# Mutating a minibinder against bacterial tRNA-specific adenosine deaminase

The target is bacterial tRNA-specific adenosine deaminase.

Target sequence: MDNFSPDILFMRMALREAEAAAAEGEVPCGAVIVRDGEVLGKAHNQTETLNDPTAHAEILAITQAAQAVGNWRLNGAVMYVTKEPCPMCAGALVLARIQKVVWGMTDPVRGGAISKFQILNTADLNHAVEIETGLMEDDCKAVMQDFFQNIRQASKDRKRHARQDDTGVAPPHDKFDR

Starting binder: MSEKVFKNQLKSFISEQFDGKPYLRERYPTRKVVLENADEVVDELAEGLKEDFGYELNEKQRELFKEALKEFAEKNLQ

Co-folded model of the target and the binder:
Amino acid sequence: MDNFSPDILFMRMALREAEAAAAEGEVPCGAVIVRDGEVLGKAHNQTETLNDPTAHAEILAITQAAQAVGNWRLNGAVMYVTKEPCPMCAGALVLARIQKVVWGMTDPVRGGAISKFQILNTADLNHAVEIETGLMEDDCKAVMQDFFQNIRQASKDRKRHARQDDTGVAPPHDKFDR
Amino acid sequence: MSEKVFKNQLKSFISEQFDGKPYLRERYPTRKVVLENADEVVDELAEGLKEDFGYELNEKQRELFKEALKEFAEKNLQ
Repeated sequence: MDNFSPDILFMRMALREAEAAAAEGEVPCGAVIVRDGEVLGKAHNQTETLNDPTAHAEILAITQAAQAVGNWRLNGAVMYVTKEPCPMCAGALVLARIQKVVWGMTDPVRGGAISKFQILNTADLNHAVEIETGLMEDDCKAVMQDFFQNIRQASKDRKRHARQDDTGVAPPHDKFDR
Repeated sequence: MSEKVFKNQLKSFISEQFDGKPYLRERYPTRKVVLENADEVVDELAEGLKEDFGYELNEKQRELFKEALKEFAEKNLQ
């Protein structure tokens, strides 16, 4: 029986998490972990919310999935994430025994999987993570671009008012910076 | 793909539709309303599956969809 491809379904879920992050003032990265068609975890970036520099979508989703299955090993699970994992999260995928990661937008500046670092393309790790890229790439880029455009516009507005008073707060300088 | 995995994917689709389409929560706000209108809800969601993925259910898969809907409603709605 040929079935519908669920990859788009699960990436849409990750995108909705990314949109939730943006609405909370977080860099809009979302992640969903699936095994056997079941969502085991879904989360979005919460570094500002939790005051935790490691509270990336991937880390939070792995923690949720591990709790849901009662095991830190997530063999057979697939992660859908809106942006290429950073070096920390790429390492976390290996540790969690994730079977495959699927992402939307590649991060050439900070990506740890195959871009700036190649943690998931390194031979001699004790677990290999399969990689697929570009799923719903334009949608993932749009969420990120809209977020940083809104921050840039808000910073311009504060600078206009601050020139009458005092200094404004500068926005993050890079749309991939979490 | 096993029947269980397929039903899980249908439950995931149902969850995603209820999260992404506020009118579904407005029209079918509770477990009772969903279960009392299960055929209507399945028909509407199956149309969404066709529109989004080009996938048309056969009769057995429609029954699985209705089972998935009931499981979703019992777990996630009040």

All structures and binding changes here are computed predictions, not lab measurements.

## Trial 1: Y55F

Binder loop residue Y55 lies against target D2, N3 and F4, hydrogen bonding to the D2 backbone. Predicted binding after Y55F improves, making this the incumbent, the design that further mutations build on.

F55 keeps those neighbours without the hydrogen bond. Binder Q61 now bonds to that backbone, while binder L10 reaches target F4 and binder D19 meets target R16. The ring apparently matters more than the hydroxyl.

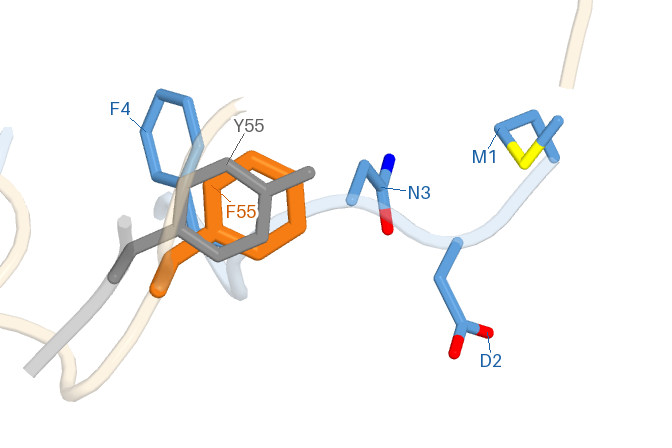
Y55F beside target M1, D2, N3 and F4, with the old side chain gray, the new one orange and target residues blue. Throughout, dashed lines are the polar contacts of just the one model drawn; a bond that most other predictions lack is treated as absent in the text.

## Trial 2: N58I

Binder N58 sits in a loop, with no lasting target contact. Predicted affinity after N58I: reduced.

Isoleucine finds no partner either, and binder D19 leaves target R16. The contacts explain little, though a branched, hydrophobic residue may suit this loop poorly.

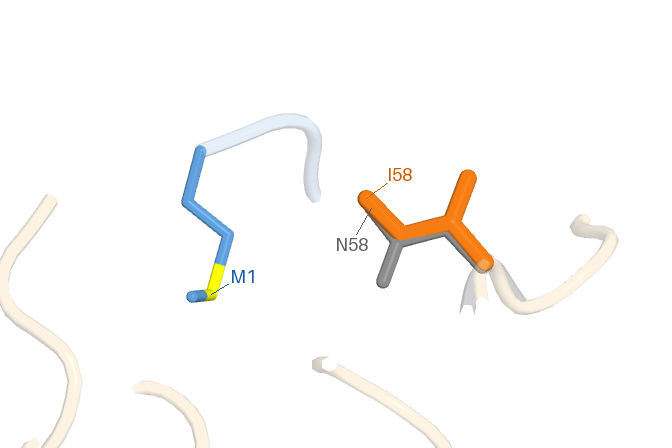
N58I with target M1.

## Trial 3: L49E

L49, in the binder's third helix, rests against target F4. With L49E, the binder is predicted to hold the target far less firmly.

No reliable bound arrangement emerges. The likely problem is the cost of burying a charge against a phenyl ring.

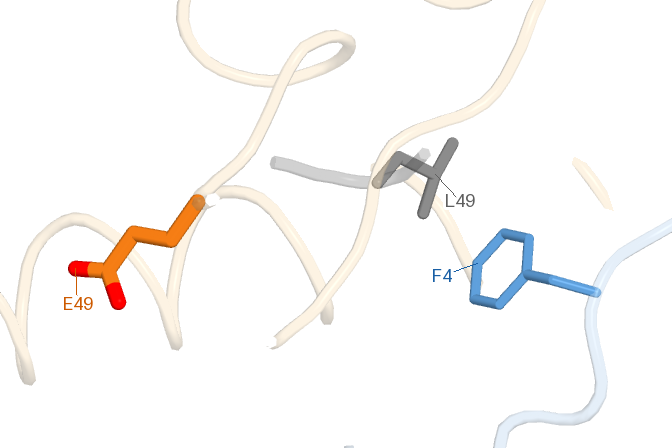
L49E overlaid on the incumbent's pose, beside target F4.

## Trial 4: N8L

N8, in the binder's first helix, hydrogen bonds to the backbone of target D36 and touches G37 and E38. The way I see it, N8L is a large loss for modelled binding.

Leucine retains only target G37, and binder S12 loses its hold on target F10 and G37. I suspect the amide anchors this helix to exposed backbone, which leucine's side chain cannot do.

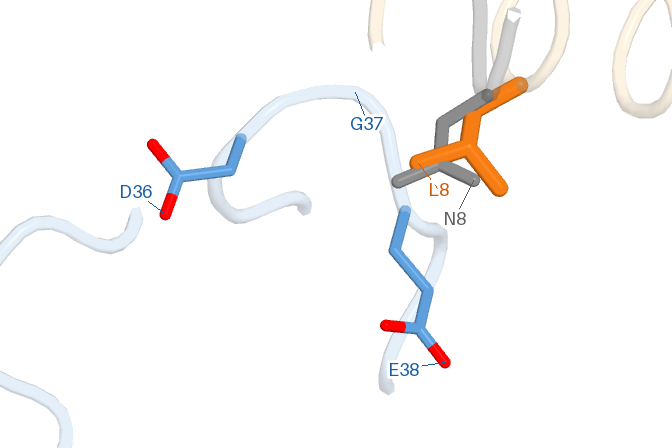
N8L with target D36, G37 and E38.

## Trial 5: F6T

Binder F6, also in the first helix, leans on target N3 and F4. Here's my read on F6T: a large loss in predicted affinity.

Threonine only grazes target D36. Binder V5 shifts from target D36 to F4, which binder L10 no longer reaches. The smaller side chain probably leaves this hydrophobic cluster underfilled.

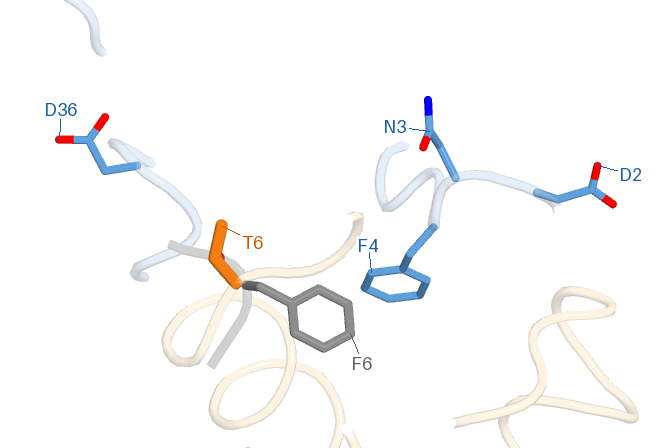
F6T with target D2, N3, F4 and D36.

## Trial 6: F6I

The same binder ring, against target N3 and F4, now becomes isoleucine. Computed binding after F6I deteriorates sharply.

I6 makes no consistent target contact, and binder L10 again loses target F4. Hydrophobicity alone seems insufficient, since both replacements lack phenylalanine's reach and flat face.

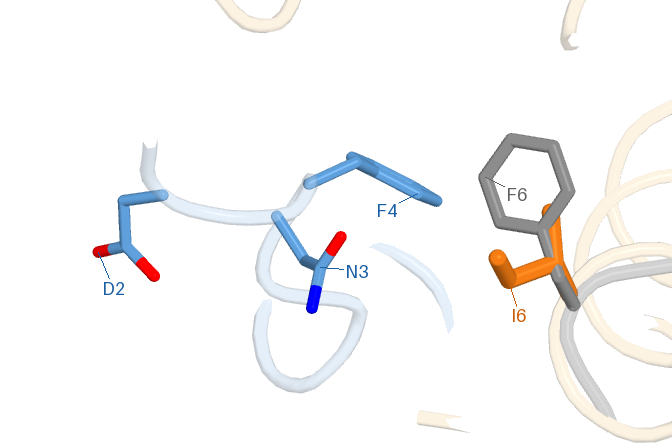
F6I with target D2, N3 and F4.

## Trial 7: G20D

G20, in the binder's first helix, just brushes target R16. Expected affinity after G20D: reduced.

Aspartate does form a salt bridge with target R16, so the contacts don't explain the loss. Its charge may crowd binder E16 and D19, or the backbone may need glycine's flexibility.

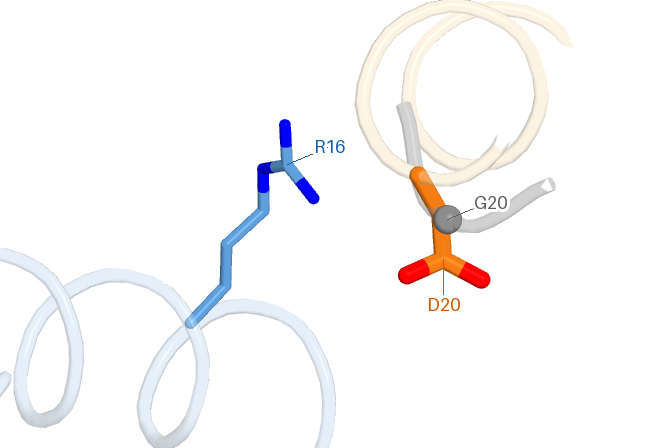
G20D with target R16.

## Trial 8: N58D

Binder N58, which has no steady partner on the target, becomes aspartate. With N58D, the modelled binder holds the target about as firmly, and the incumbent stays.

The contacts are unchanged. Aspartate resembles asparagine in shape, which may be why the loop tolerates it better than isoleucine.

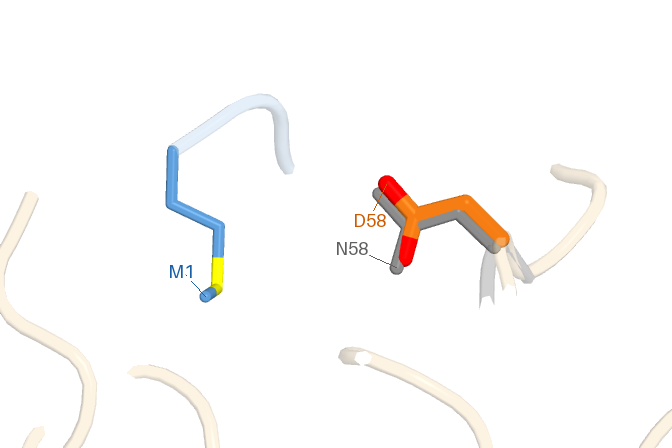
N58D with target M1.

## Trial 9: Q9R and S12G

In the binder's first helix, Q9 touches target F4 and P6, while S12 touches target F10 and hydrogen bonds to the G37 backbone. The way I see it, Q9R with S12G is a large loss for predicted binding.

The binder cannot be placed with confidence. Arginine may bring charge into a nonpolar patch, and glycine may loosen the helix, but their effects cannot be separated.

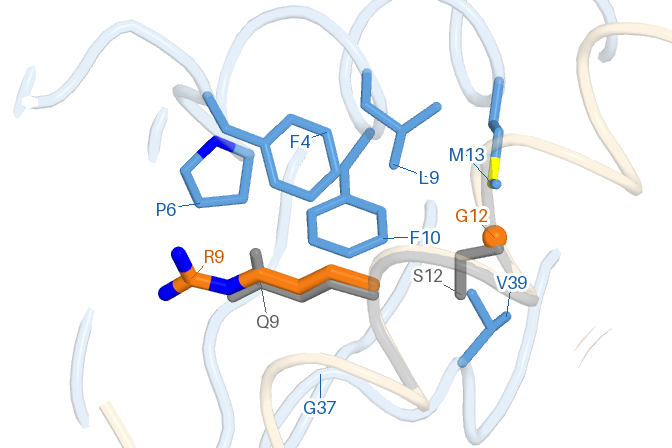
Q9R and S12G with target residues including F4, P6, F10 and G37.

## Trial 10: F55L

Binder F55 spans target D2, N3 and F4. My read on F55L: a steep drop in computed affinity.

Leucine keeps only target F4, and binder M1 and F6 both lose target N3. An aromatic ring probably supports the target's N-terminal loop better than a branched side chain does.

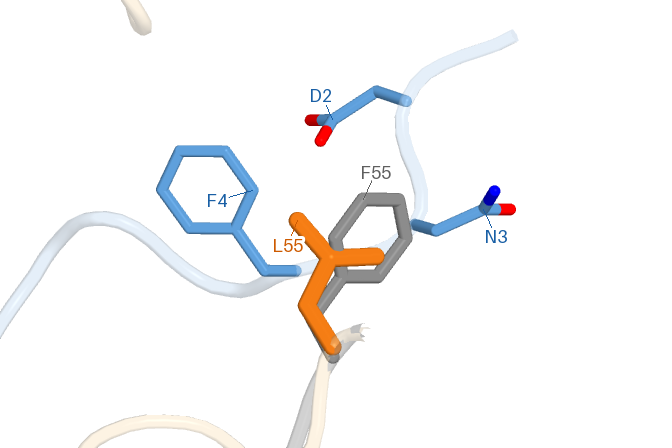
F55L with target D2, N3 and F4.

## Trial 11: S12A

Binder S12, which touches target F10 and bonds to the G37 backbone, now changes alone. Predicted binding after S12A improves, and the mutation joins Y55F in the incumbent.

Alanine keeps the target F10 contact without the hydrogen bond, and binder F53 picks up target I8. Alanine's helix preference and nonpolar surface plausibly outweigh the lost bond.

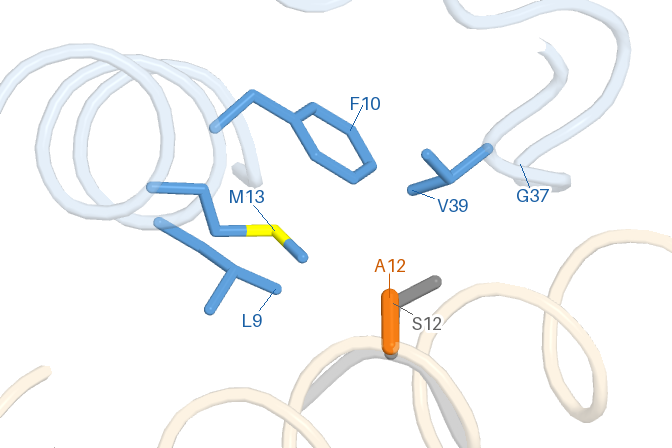
S12A with target L9, F10, M13, G37 and V39.

## Trial 12: Q9V and S15Q

In this incumbent, binder Q9 hydrogen bonds to target N3 and touches P6. Binder S15, further along the helix, has no regular contact. Modelled affinity after Q9V and S15Q: improved. Both are carried forward.

V9 sits against target F4 and P6, and Q15 skims target K42. Binder M1 and F6 lose target N3, and binder A12 loses target F10. Valine may fit the nonpolar patch well, but neither mutation can be credited alone.

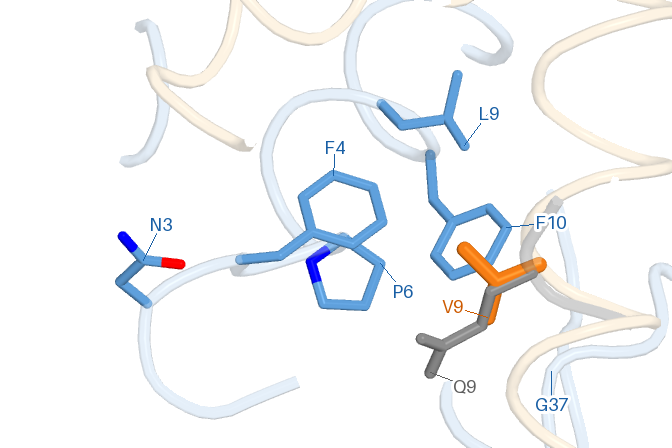
Q9V with target residues including N3, F4 and P6.

## Trial 13: K60R

K60, in the binder's fourth helix, makes no sustained target contact. With K60R, the binder is expected to hold on about as firmly, so the incumbent stands.

Arginine also stays clear of the target, and preserving the charge probably disturbs little.

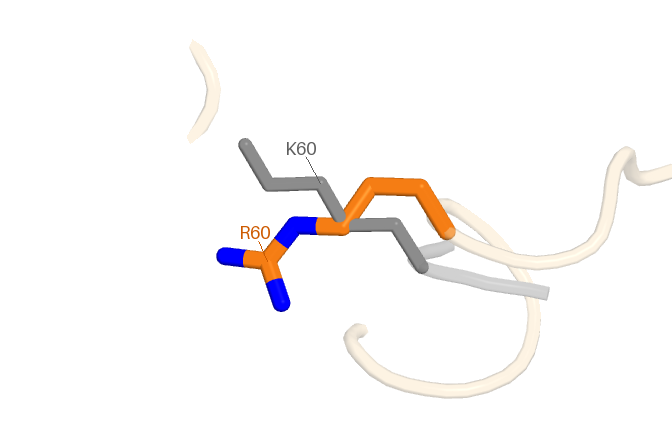
K60R, with no target residue near enough to draw.

## Trial 14: E44F

E44, in the binder's third helix, likewise lacks a target partner. To me, E44F is a non-event for predicted binding, and it is not kept.

The new ring engages nothing on the target, presumably because it lies outside the interface.

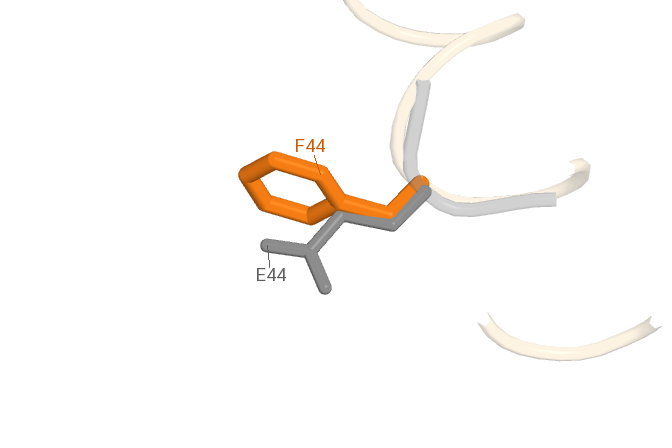
E44F, with no target residue close enough to show.

## Trial 15: E16K

Binder E16, in the first helix, forms salt bridges with target R12 and R16 and lies against L9 and M13. Here's my read on E16K: a major loss in predicted affinity.

No dependable complex emerges. Lysine puts positive charge beside the target's arginines, likely turning attraction into repulsion.

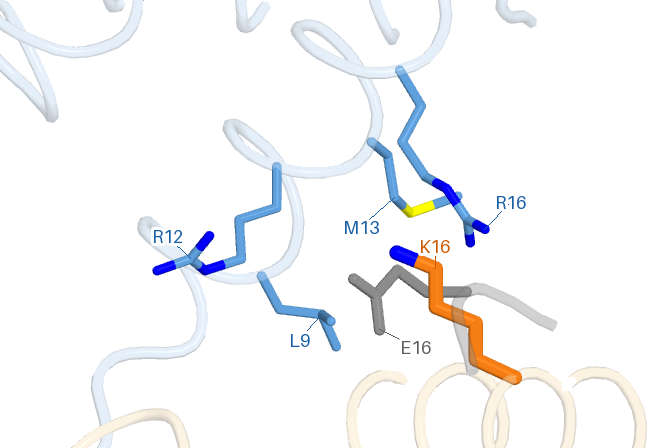
E16K with target L9, R12, M13 and R16.

## Trial 16: F55N

Binder F55 now rests on target M1 and F4. Computed binding after F55N deteriorates, so phenylalanine stays.

Asparagine keeps target F4 but loses M1, again suggesting that it takes a ring to cover this loop.

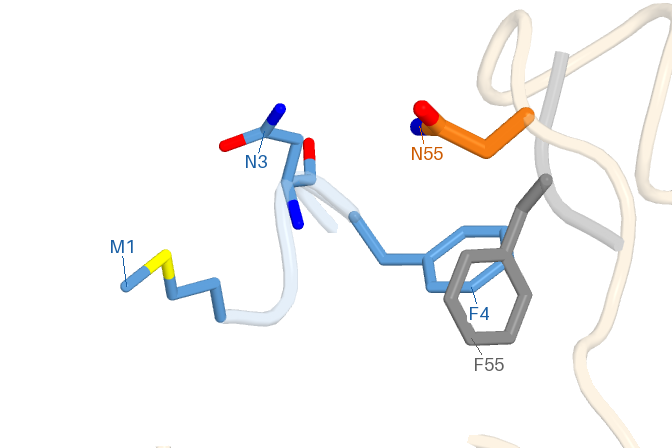
F55N with target M1, N3 and F4.

## What the predictions favor

The best design carries Y55F, S12A, Q9V and S15Q, and its predicted binding is far better than the starting binder's.

Final binder: MSEKVFKNVLKAFIQEQFDGKPYLRERYPTRKVVLENADEVVDELAEGLKEDFGFELNEKQRELFKEALKEFAEKNLQ

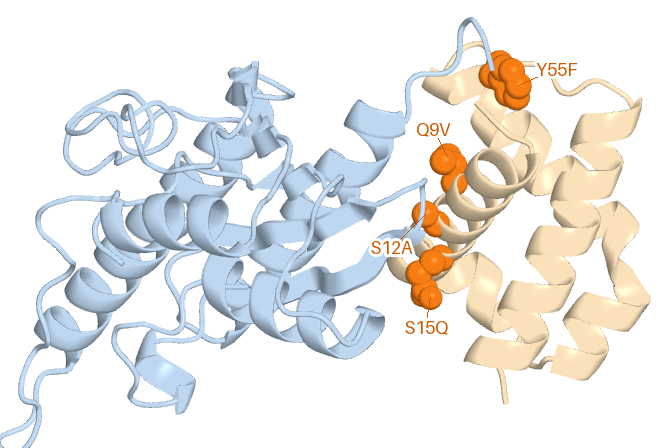
The final complex, with the target pale blue, the binder pale orange and side chains that differ from the start as orange spheres.

The predictions favor a hydrophobic cradle for the target's N-terminal loop. Binder V9, L49, F53 and F55 surround target F4, while binder F6 and F55 meet target M1. Phenylalanine is the best residue tried at binder positions 6 and 55. Binder F13 and F53 extend this surface onto target L9.

Around that patch, they favor matched polar groups: binder N8 for the backbone of target D36, binder E16 for target R12 and R16, and alanine over serine at binder position 12 where the hydrogen bond is dispensable. Binder D52 and D19 also pair with target R12 and K42 respectively, though neither is tested by mutation.

They argue against smaller side chains at binder positions 6 and 55, negative charge at 49, positive charge at 16, leucine at 8, isoleucine at 58, and Q9R combined with S12G. Binder position 20 does better as glycine than aspartate, despite the salt bridge on offer, while positions 44 and 60 tolerate the changes tried without benefit.